Biochemist: A glutamate sits right beside an arginine on one strand of our target, a PLAT domain-containing protein from Candidatus Omnitrophota. How does the starting antibody Fv meet it?

Target: MSLKNQFSVDVINCFLNTAEFAEVITYAPEGQAAKDINAIVVRGRLEPGSEDQGRGLQNQAEIYIANDATEGVTSVDKKDDRITLNDIEGTSREARIIEVLHNDEGAWHLLLGW

Starting design: VH: EVQLVQSGAEVKKPGASVKVSCKASGYSFTGGIIYWVRQAPGQGLEWIGEIWFSSDRKNFNEKFKSRATLTVDTSTSTAYLELSSLRSEDTAVYYCARHEIRMYWGQGTLVTVSS VL: DIQMTQSPSSLSASVGDRVTITCKASQNINNYLAWFQQKPGKAPKGLIRSASTLYSGVPSRFSGSGSGTDFTLTISSLQPEDFATYYCQQQYSLPPTFGQGTKVEIK

Computed backbone of the complex, before any changes:
Amino acid sequence: MSLKNQFSVDVINCFLNTAEFAEVITYAPEGQAAKDINAIVVRGRLEPGSEDQGRGLQNQAEIYIANDATEGVTSVDKKDDRITLNDIEGTSREARIIEVLHNDEGAWHLLLGW
Amino acid sequence: EVQLVQSGAEVKKPGASVKVSCKASGYSFTGGIIYWVRQAPGQGLEWIGEIWFSSDRKNFNEKFKSRATLTVDTSTSTAYLELSSLRSEDTAVYYCARHEIRMYWGQGTLVTVSS
Amino acid sequence: DIQMTQSPSSLSASVGDRVTITCKASQNINNYLAWFQQKPGKAPKGLIRSASTLYSGVPSRFSGSGSGTDFTLTISSLQPEDFATYYCQQQYSLPPTFGQGTKVEIK
């Protein structure tokens, strides 16, 4: 588990630094100007075999963003920060942070919903 | 292609109000941030405020906060700026803009305030 | 509010010239600076976000640099369509303030 987690975080940080794998999202910290940052966005269909095809998979996404003052954010306010991103169909969505899944020195891993 | 189409030019007297519309076309959107910016003749750009299209989140430049009202109508993909208690110094072109990777701007709405 | 000061206020240049415009913030804004181009009678057009990242479709002769408080827009070889007014905007804090503009005129 932890070695796999370490490897995935290292790969995610590498992908955040390449335009081929990252897409731009808008992150709005509470009370601050919205900013455009690179993110790796993981959408829908993450759990084959789950019988519940619920709204969550269609109205949720996971993102990875830099834990960095310039390329990302250094803090996440789960309650009050907001994000704009495109859903799987390309529709712009205003998302809330449902959960901070992981955080380390290089990246935030967030679950978003709308 | 996304376009922001604004309502036509208006002439108002001091003390009146004006309501400028900004309609998105080219796709239906359910989120995002609409900025409002103005430019007086021969002057620079001045940010008025912003509204998040699907939530009730709004932020204003303090200069306009008491006179500006920002609203959206999600059914028509239209944002509105209403500015009340108009003065001659409010004469300007008013722009809407969508905050995204491709910053989209409306064509501008000239509001002239004269007695 | 964060004050944004551009220099020069205007400049005259010829096609093919290298043009440099500076923008200074009254406090640290990291790299949260955008550049816009505006032609007479038109809406502004985005050129650069995050100090150095070109918006899609912007010619590569445009480049941006800087961080903190000092920022630069460079046009490496001025073209006829580049005669316009250029604005910087800080996107670090509310209200996201603009510089006063730099008019680039034909010599």

Structural biologist: That is Glu94, numbering sequentially along each chain. Target residues carry no prefix, while H: and L: mark the binder's heavy and light chains. CDR-H2 meets Glu94 and Arg82, CDR-H1 reaches Ser92, and CDR-H3 touches Val24, Asp36 and Ser92. The light chain lies against Gln32, Ala33, Lys35 and the loop around Thr70. Every structure and outcome here is computed, with nothing measured in a lab.

Biochemist: In the first trial, would you expect H:p.Ser55Asn to bind less well than the starting design?

Structural biologist: Yes, much weaker binding is predicted. H:Ser55, in CDR-H2, hydrogen-bonds to Glu94 through both backbone and side chain. With asparagine, the complex cannot be placed reliably. Perhaps only a short side chain lets the loop approach that closely. The starting design remains the running best.

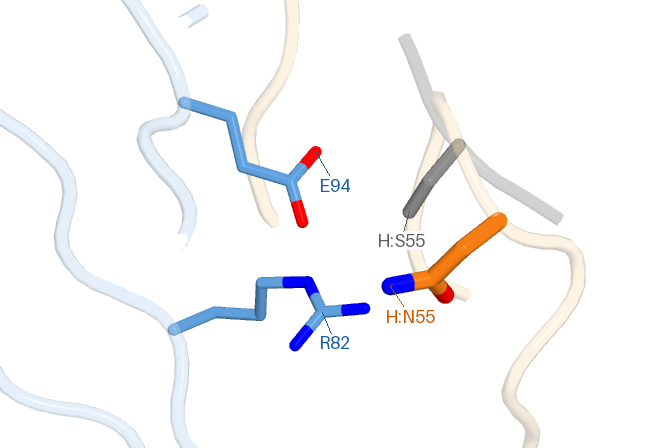
H:p.Ser55Asn near Arg82 and Glu94, with the old side chain gray, the new one orange and target residues blue. Only one of the repeated predictions is pictured each time, with dashes for its possible hydrogen bonds; the discussion ignores those that don't recur across predictions.

Biochemist: Can I order L:p.Tyr32Trp without worrying about losing binding?

Structural biologist: Yes, binding is predicted to improve. In CDR-L1, the tyrosine rests against Lys35 and Thr70, hydrogen-bonding to Lys35 and the backbones of Ala69 and Thr70. Tryptophan retains the Ala69 bond and Lys35 packing, and reaches Ile37. The broader nonpolar ring seems to outweigh the lost polar contacts. This becomes the running best.

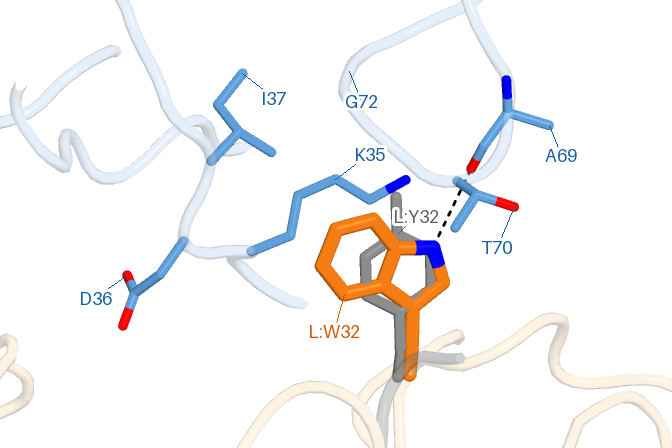
L:p.Tyr32Trp among Lys35, Ile37, Ala69 and Thr70.

Biochemist: Is H:p.Ile101Tyr likely to make the binder stickier?

Structural biologist: No, predicted binding is about the same. The CDR-H3 isoleucine lies against Val24, whereas tyrosine finds no lasting partner. Elsewhere, H:Ser28 gains a backbone hydrogen bond with Ser92, which may offset the loss. Isoleucine stays.

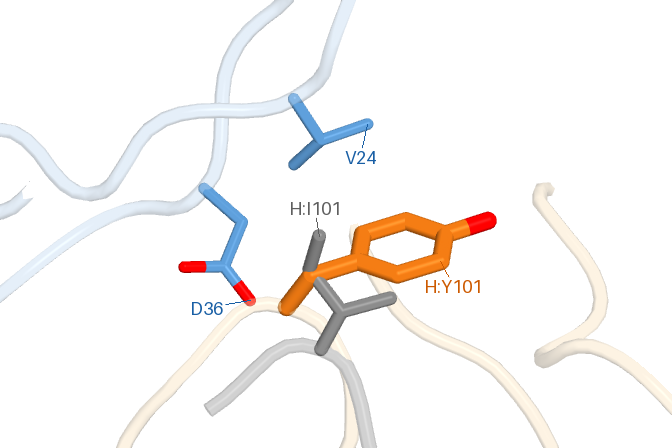
H:p.Ile101Tyr near Val24 and Asp36.

Biochemist: Quick check on H:p.Trp52Ile: gain, loss or wash?

Structural biologist: A predicted loss. This CDR-H2 tryptophan covers Ala28, Arg82 and Glu94, and isoleucine reaches only Glu94. Long charged side chains have nonpolar stems that offer useful packing surface, so uncovering Arg82 may be the cost. The substitution is dropped.

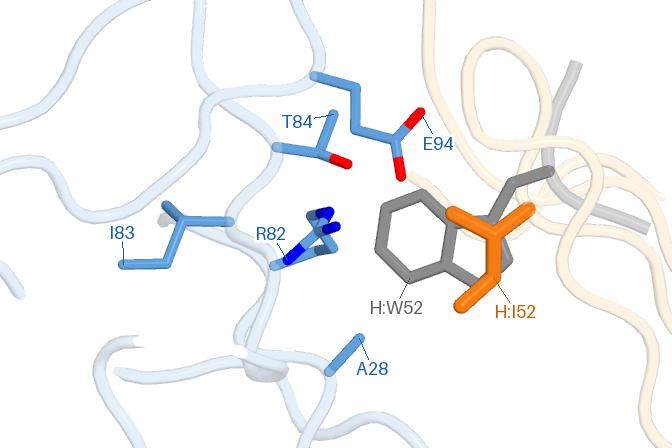
H:p.Trp52Ile facing Ala28, Arg82 and Glu94.

Biochemist: Evaluate the effect of H:p.Trp52Leu on affinity.

Structural biologist: Predicted affinity increases. Leucine also gives up Ala28, but stays against both Arg82 and Glu94. H:Ile101 leaves Val24, while new hydrogen bonds link the H:Gly31 backbone to Ser92, the H:Ser54 backbone to Glu94, and H:Arg57 to the Ala28 backbone. Leucine branches farther out than isoleucine, so I infer that it preserves the useful packing while letting the loops settle closer than tryptophan does. It joins L:Trp32 in the running best.

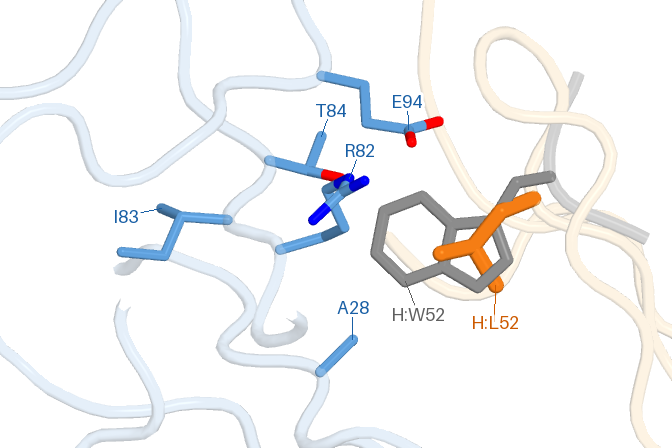
H:p.Trp52Leu with Ala28, Arg82, Thr84 and Glu94.

Biochemist: Is L:p.Gln91Val likely to hurt the interaction?

Structural biologist: Yes, it is predicted to hurt. The CDR-L3 glutamine only grazes Ala33 and Ala34, and valine similarly brushes those and Lys35. Such faint contacts don't explain the drop. Glutamine stays.

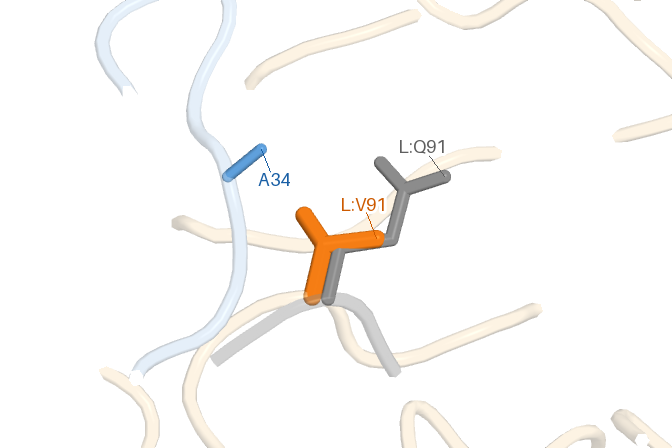
L:p.Gln91Val beside Ala34.

Biochemist: Would you anticipate weaker binding from H:p.Gly31Asp than from the running best?

Structural biologist: Yes, far weaker in the prediction. This CDR-H1 glycine uses its backbone to hydrogen-bond with Ser92. Aspartate instead presses against Arg93 and Glu94 and bonds to the Glu94 backbone, bringing like charges together. Repulsion or simple crowding could be responsible, and new contacts elsewhere don't compensate. Glycine is kept.

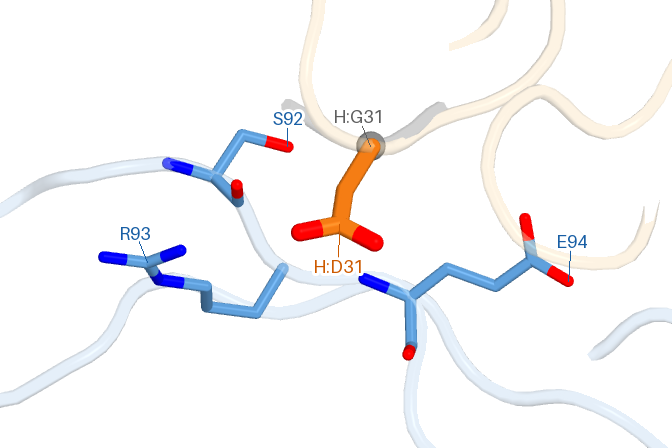
H:p.Gly31Asp alongside Ser92, Arg93 and Glu94.

Biochemist: Could I order H:p.Gly31Asn without risking binding?

Structural biologist: No, a steep drop is predicted. Asparagine hydrogen-bonds to Ser92 and lies against Arg93 and Glu94, but H:Thr30 loses its bond to the Ser92 backbone and the H:Ser55 backbone lets go of Glu94. Since a neutral side chain also fares badly, charge cannot be the whole story. The loop probably needs glycine's small size or flexibility, so it stays.

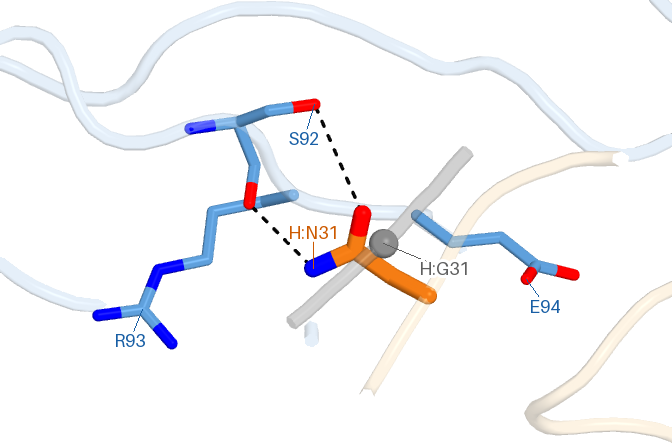
H:p.Gly31Asn next to Ser92, Arg93 and Glu94.

Biochemist: Should L:p.Gln91Trp make the binder stickier?

Structural biologist: No, it is predicted to be much less sticky. Glutamine skims Ala33 and Ala34, and tryptophan leaves the complex without a trustworthy arrangement. Light contact evidently need not mean spare room for a large ring. The running best stands.

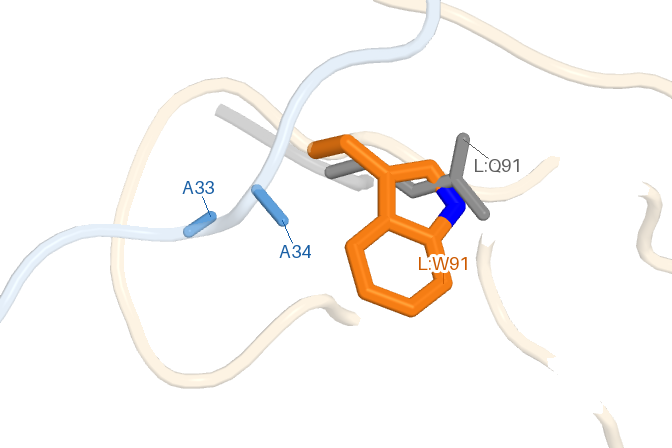
L:p.Gln91Trp near Ala33 and Ala34.

Biochemist: Gain, loss or wash for H:p.Leu52Lys?

Structural biologist: A large predicted loss. Leucine nestles against Arg82 and Glu94, while the lysine variant has no dependable docking. Lysine might in principle pair with Glu94, but it would also put positive charge beside Arg82, where a suitably shaped nonpolar group seems preferred. We keep leucine.

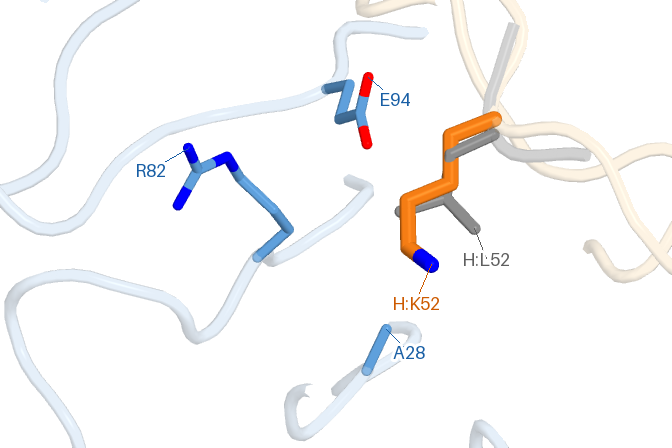
H:p.Leu52Lys facing Ala28, Arg82 and Glu94.

Biochemist: What does L:p.Leu94Pro do to affinity?

Structural biologist: Predicted affinity falls sharply. This CDR-L3 leucine lies along the target's Gly31, Gln32 and Ala33, and with proline the binding mode becomes uncertain. Proline shortens the side chain's reach and constrains the backbone, either of which could spoil the fit. Leucine remains.

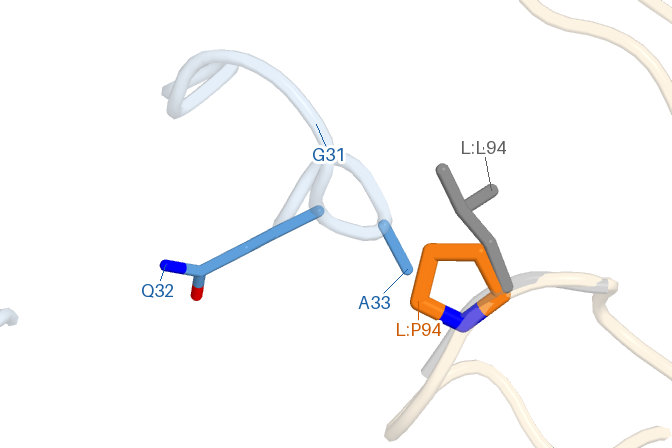
L:p.Leu94Pro by the target's Gly31, Gln32 and Ala33, with the variant superimposed on the earlier design's pose.

Biochemist: Will H:p.His99Tyr harm the interaction?

Structural biologist: Yes, the prediction is weaker binding. The CDR-H3 histidine touches Thr26 and Ala34 and hydrogen-bonds to Asp36. Tyrosine preserves the packing but loses that bond, and nearby polar contacts rearrange. Histidine's ring nitrogen seems better placed for the carboxylate than tyrosine's more distant hydroxyl. The substitution is set aside.

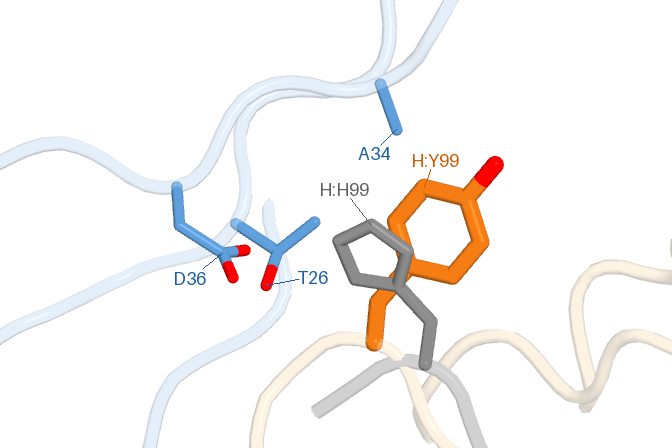
H:p.His99Tyr among Thr26, Ala34 and Asp36.

Biochemist: Would you expect H:p.Glu100Ala to bind less well than the running best?

Structural biologist: No, I would expect better binding. The CDR-H3 glutamate packs against Thr84 and hydrogen-bonds to it, whereas alanine only brushes Thr26, Thr84 and Ser92. H:Gly31 and H:Arg98 lose their bonds to Ser92. In exchange, H:Thr30 meets Thr91, the H:Phe53 backbone bonds to Glu94, and H:Arg57 bonds to the Pro29 backbone.

Shielding a carboxylate from water is costly, and neutral hydroxyls may not repay that cost. Removing it may also let the heavy chain reseat. Alanine is carried into the running best.

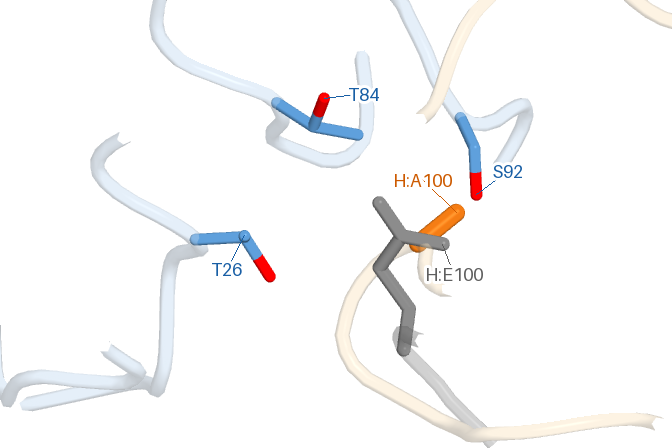
H:p.Glu100Ala opposite Thr26, Thr84 and Ser92.

Biochemist: Can I order H:p.His99Arg and count on keeping binding?

Structural biologist: No, binding is predicted to drop. Histidine now packs against Thr26 and Asp36, still bonding to the latter. Arginine forms a salt bridge with Asp36, touches Thr26 and Ala34, and bonds to the Ala34 backbone. Those attractive contacts don't account for the loss. Taken with tyrosine, the result suggests that histidine's compact shape matters, and it stays.

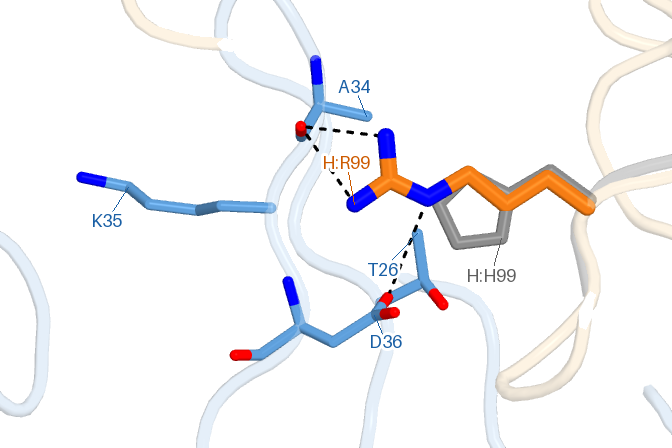
H:p.His99Arg with Thr26, Ala34, Lys35 and Asp36.

Biochemist: Is the binder likely to be stickier with L:p.Gln91Arg?

Structural biologist: No, far less sticky by prediction. Arginine turns glutamine's glancing contact into a hydrogen bond with the Ala34 backbone, which hardly explains a decline. Since valine and tryptophan also do worse, glutamine may be supporting the binder's own loop structure. It is retained.

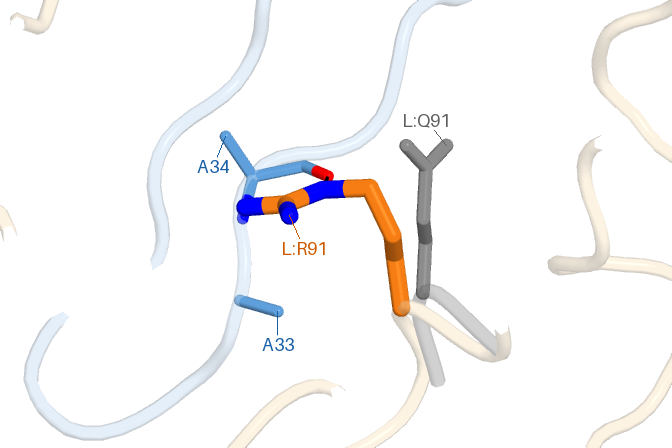
L:p.Gln91Arg beside Ala33 and Ala34.

Biochemist: And H:p.Asn59Pro: gain, loss or wash?

Structural biologist: A heavy loss is predicted. This CDR-H2 asparagine scarcely reaches the target's Gly31, and proline makes no consistent contact. Farther away, H:Ser55 loses its bonds to Glu94 and H:Thr30 leaves Thr91, although other hydrogen bonds form. Proline lacks a backbone amide hydrogen and may distort the strand supporting the loop. Asparagine stays.

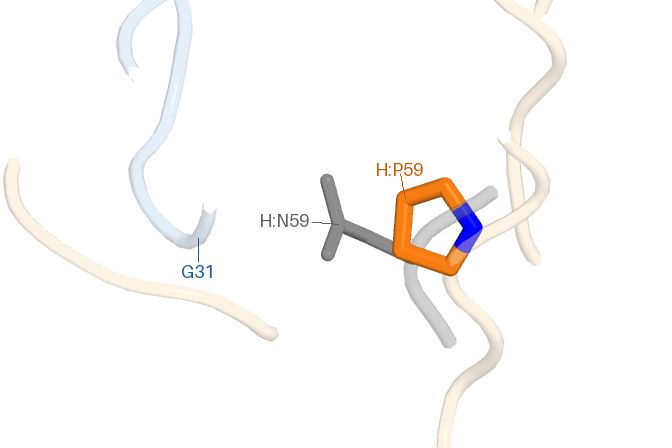
H:p.Asn59Pro near the target's Gly31.

Biochemist: Assess the effect of L:p.Arg49Asn on affinity.

Structural biologist: Predicted affinity decreases. This framework arginine stretches across Val24 and Asp36 and hydrogen-bonds to the Asp36 backbone. Asparagine bonds to Asp36 but loses the packing. Arginine's length, and perhaps its positive charge near the aspartate, appears to suit this patch. We keep it.

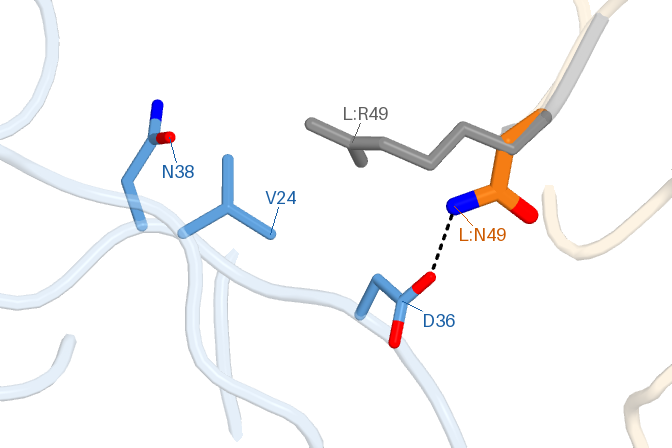
L:p.Arg49Asn near Val24, Asp36 and Asn38.

Biochemist: Which design comes out best overall?

Structural biologist: The one combining L:p.Tyr32Trp, H:p.Trp52Leu and H:p.Glu100Ala. Its predicted binding is far better than the starting design's, though the modelled interface is only moderately confident.

Final design: VH: EVQLVQSGAEVKKPGASVKVSCKASGYSFTGGIIYWVRQAPGQGLEWIGEILFSSDRKNFNEKFKSRATLTVDTSTSTAYLELSSLRSEDTAVYYCARHAIRMYWGQGTLVTVSS VL: DIQMTQSPSSLSASVGDRVTITCKASQNINNWLAWFQQKPGKAPKGLIRSASTLYSGVPSRFSGSGSGTDFTLTISSLQPEDFATYYCQQQYSLPPTFGQGTKVEIK

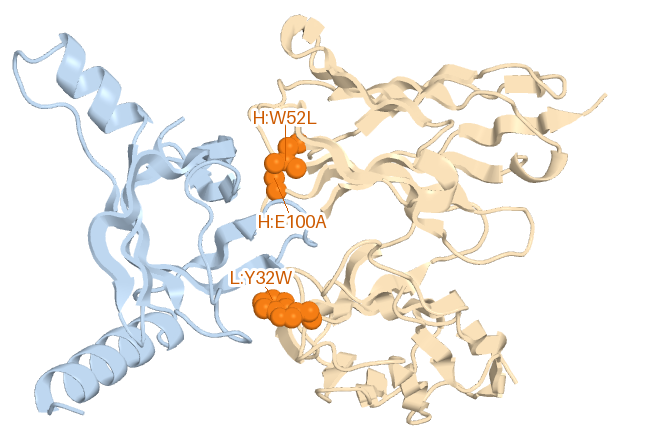
The whole final complex, with the target pale blue, the binder pale orange and side chains differing from the start as orange spheres.

Biochemist: So what does this target want from a binder?

Structural biologist: Around Glu94 and Arg82, the predictions favor a closely fitted CDR-H2, with leucine at H:52, a small serine at H:55, and backbone hydrogen bonds from H:53 through H:55. Nearby, they favor glycine at H:31 and a small, uncharged alanine at H:100. Around Asp36, they favor compact histidine at H:99 and long arginine at L:49. A broad aromatic at L:32 suits Lys35, Ile37 and Thr70, and leucine at L:94 suits the target's Gly31 to Ala33 loop.

H:Thr30 and H:Arg57 also bond to target backbone, though neither is varied here. H:Ile101 ends up against Val24, Ile25 and Leu85, but that position tolerates tyrosine in an earlier design.

The predictions argue against enlarging H:31 or H:55, putting isoleucine or lysine at H:52, introducing proline at H:59 or L:94, and replacing L:Gln91 merely because it makes little contact. Above all, they favor side chains that fit, since an added hydrogen bond or salt bridge can still accompany weaker predicted binding.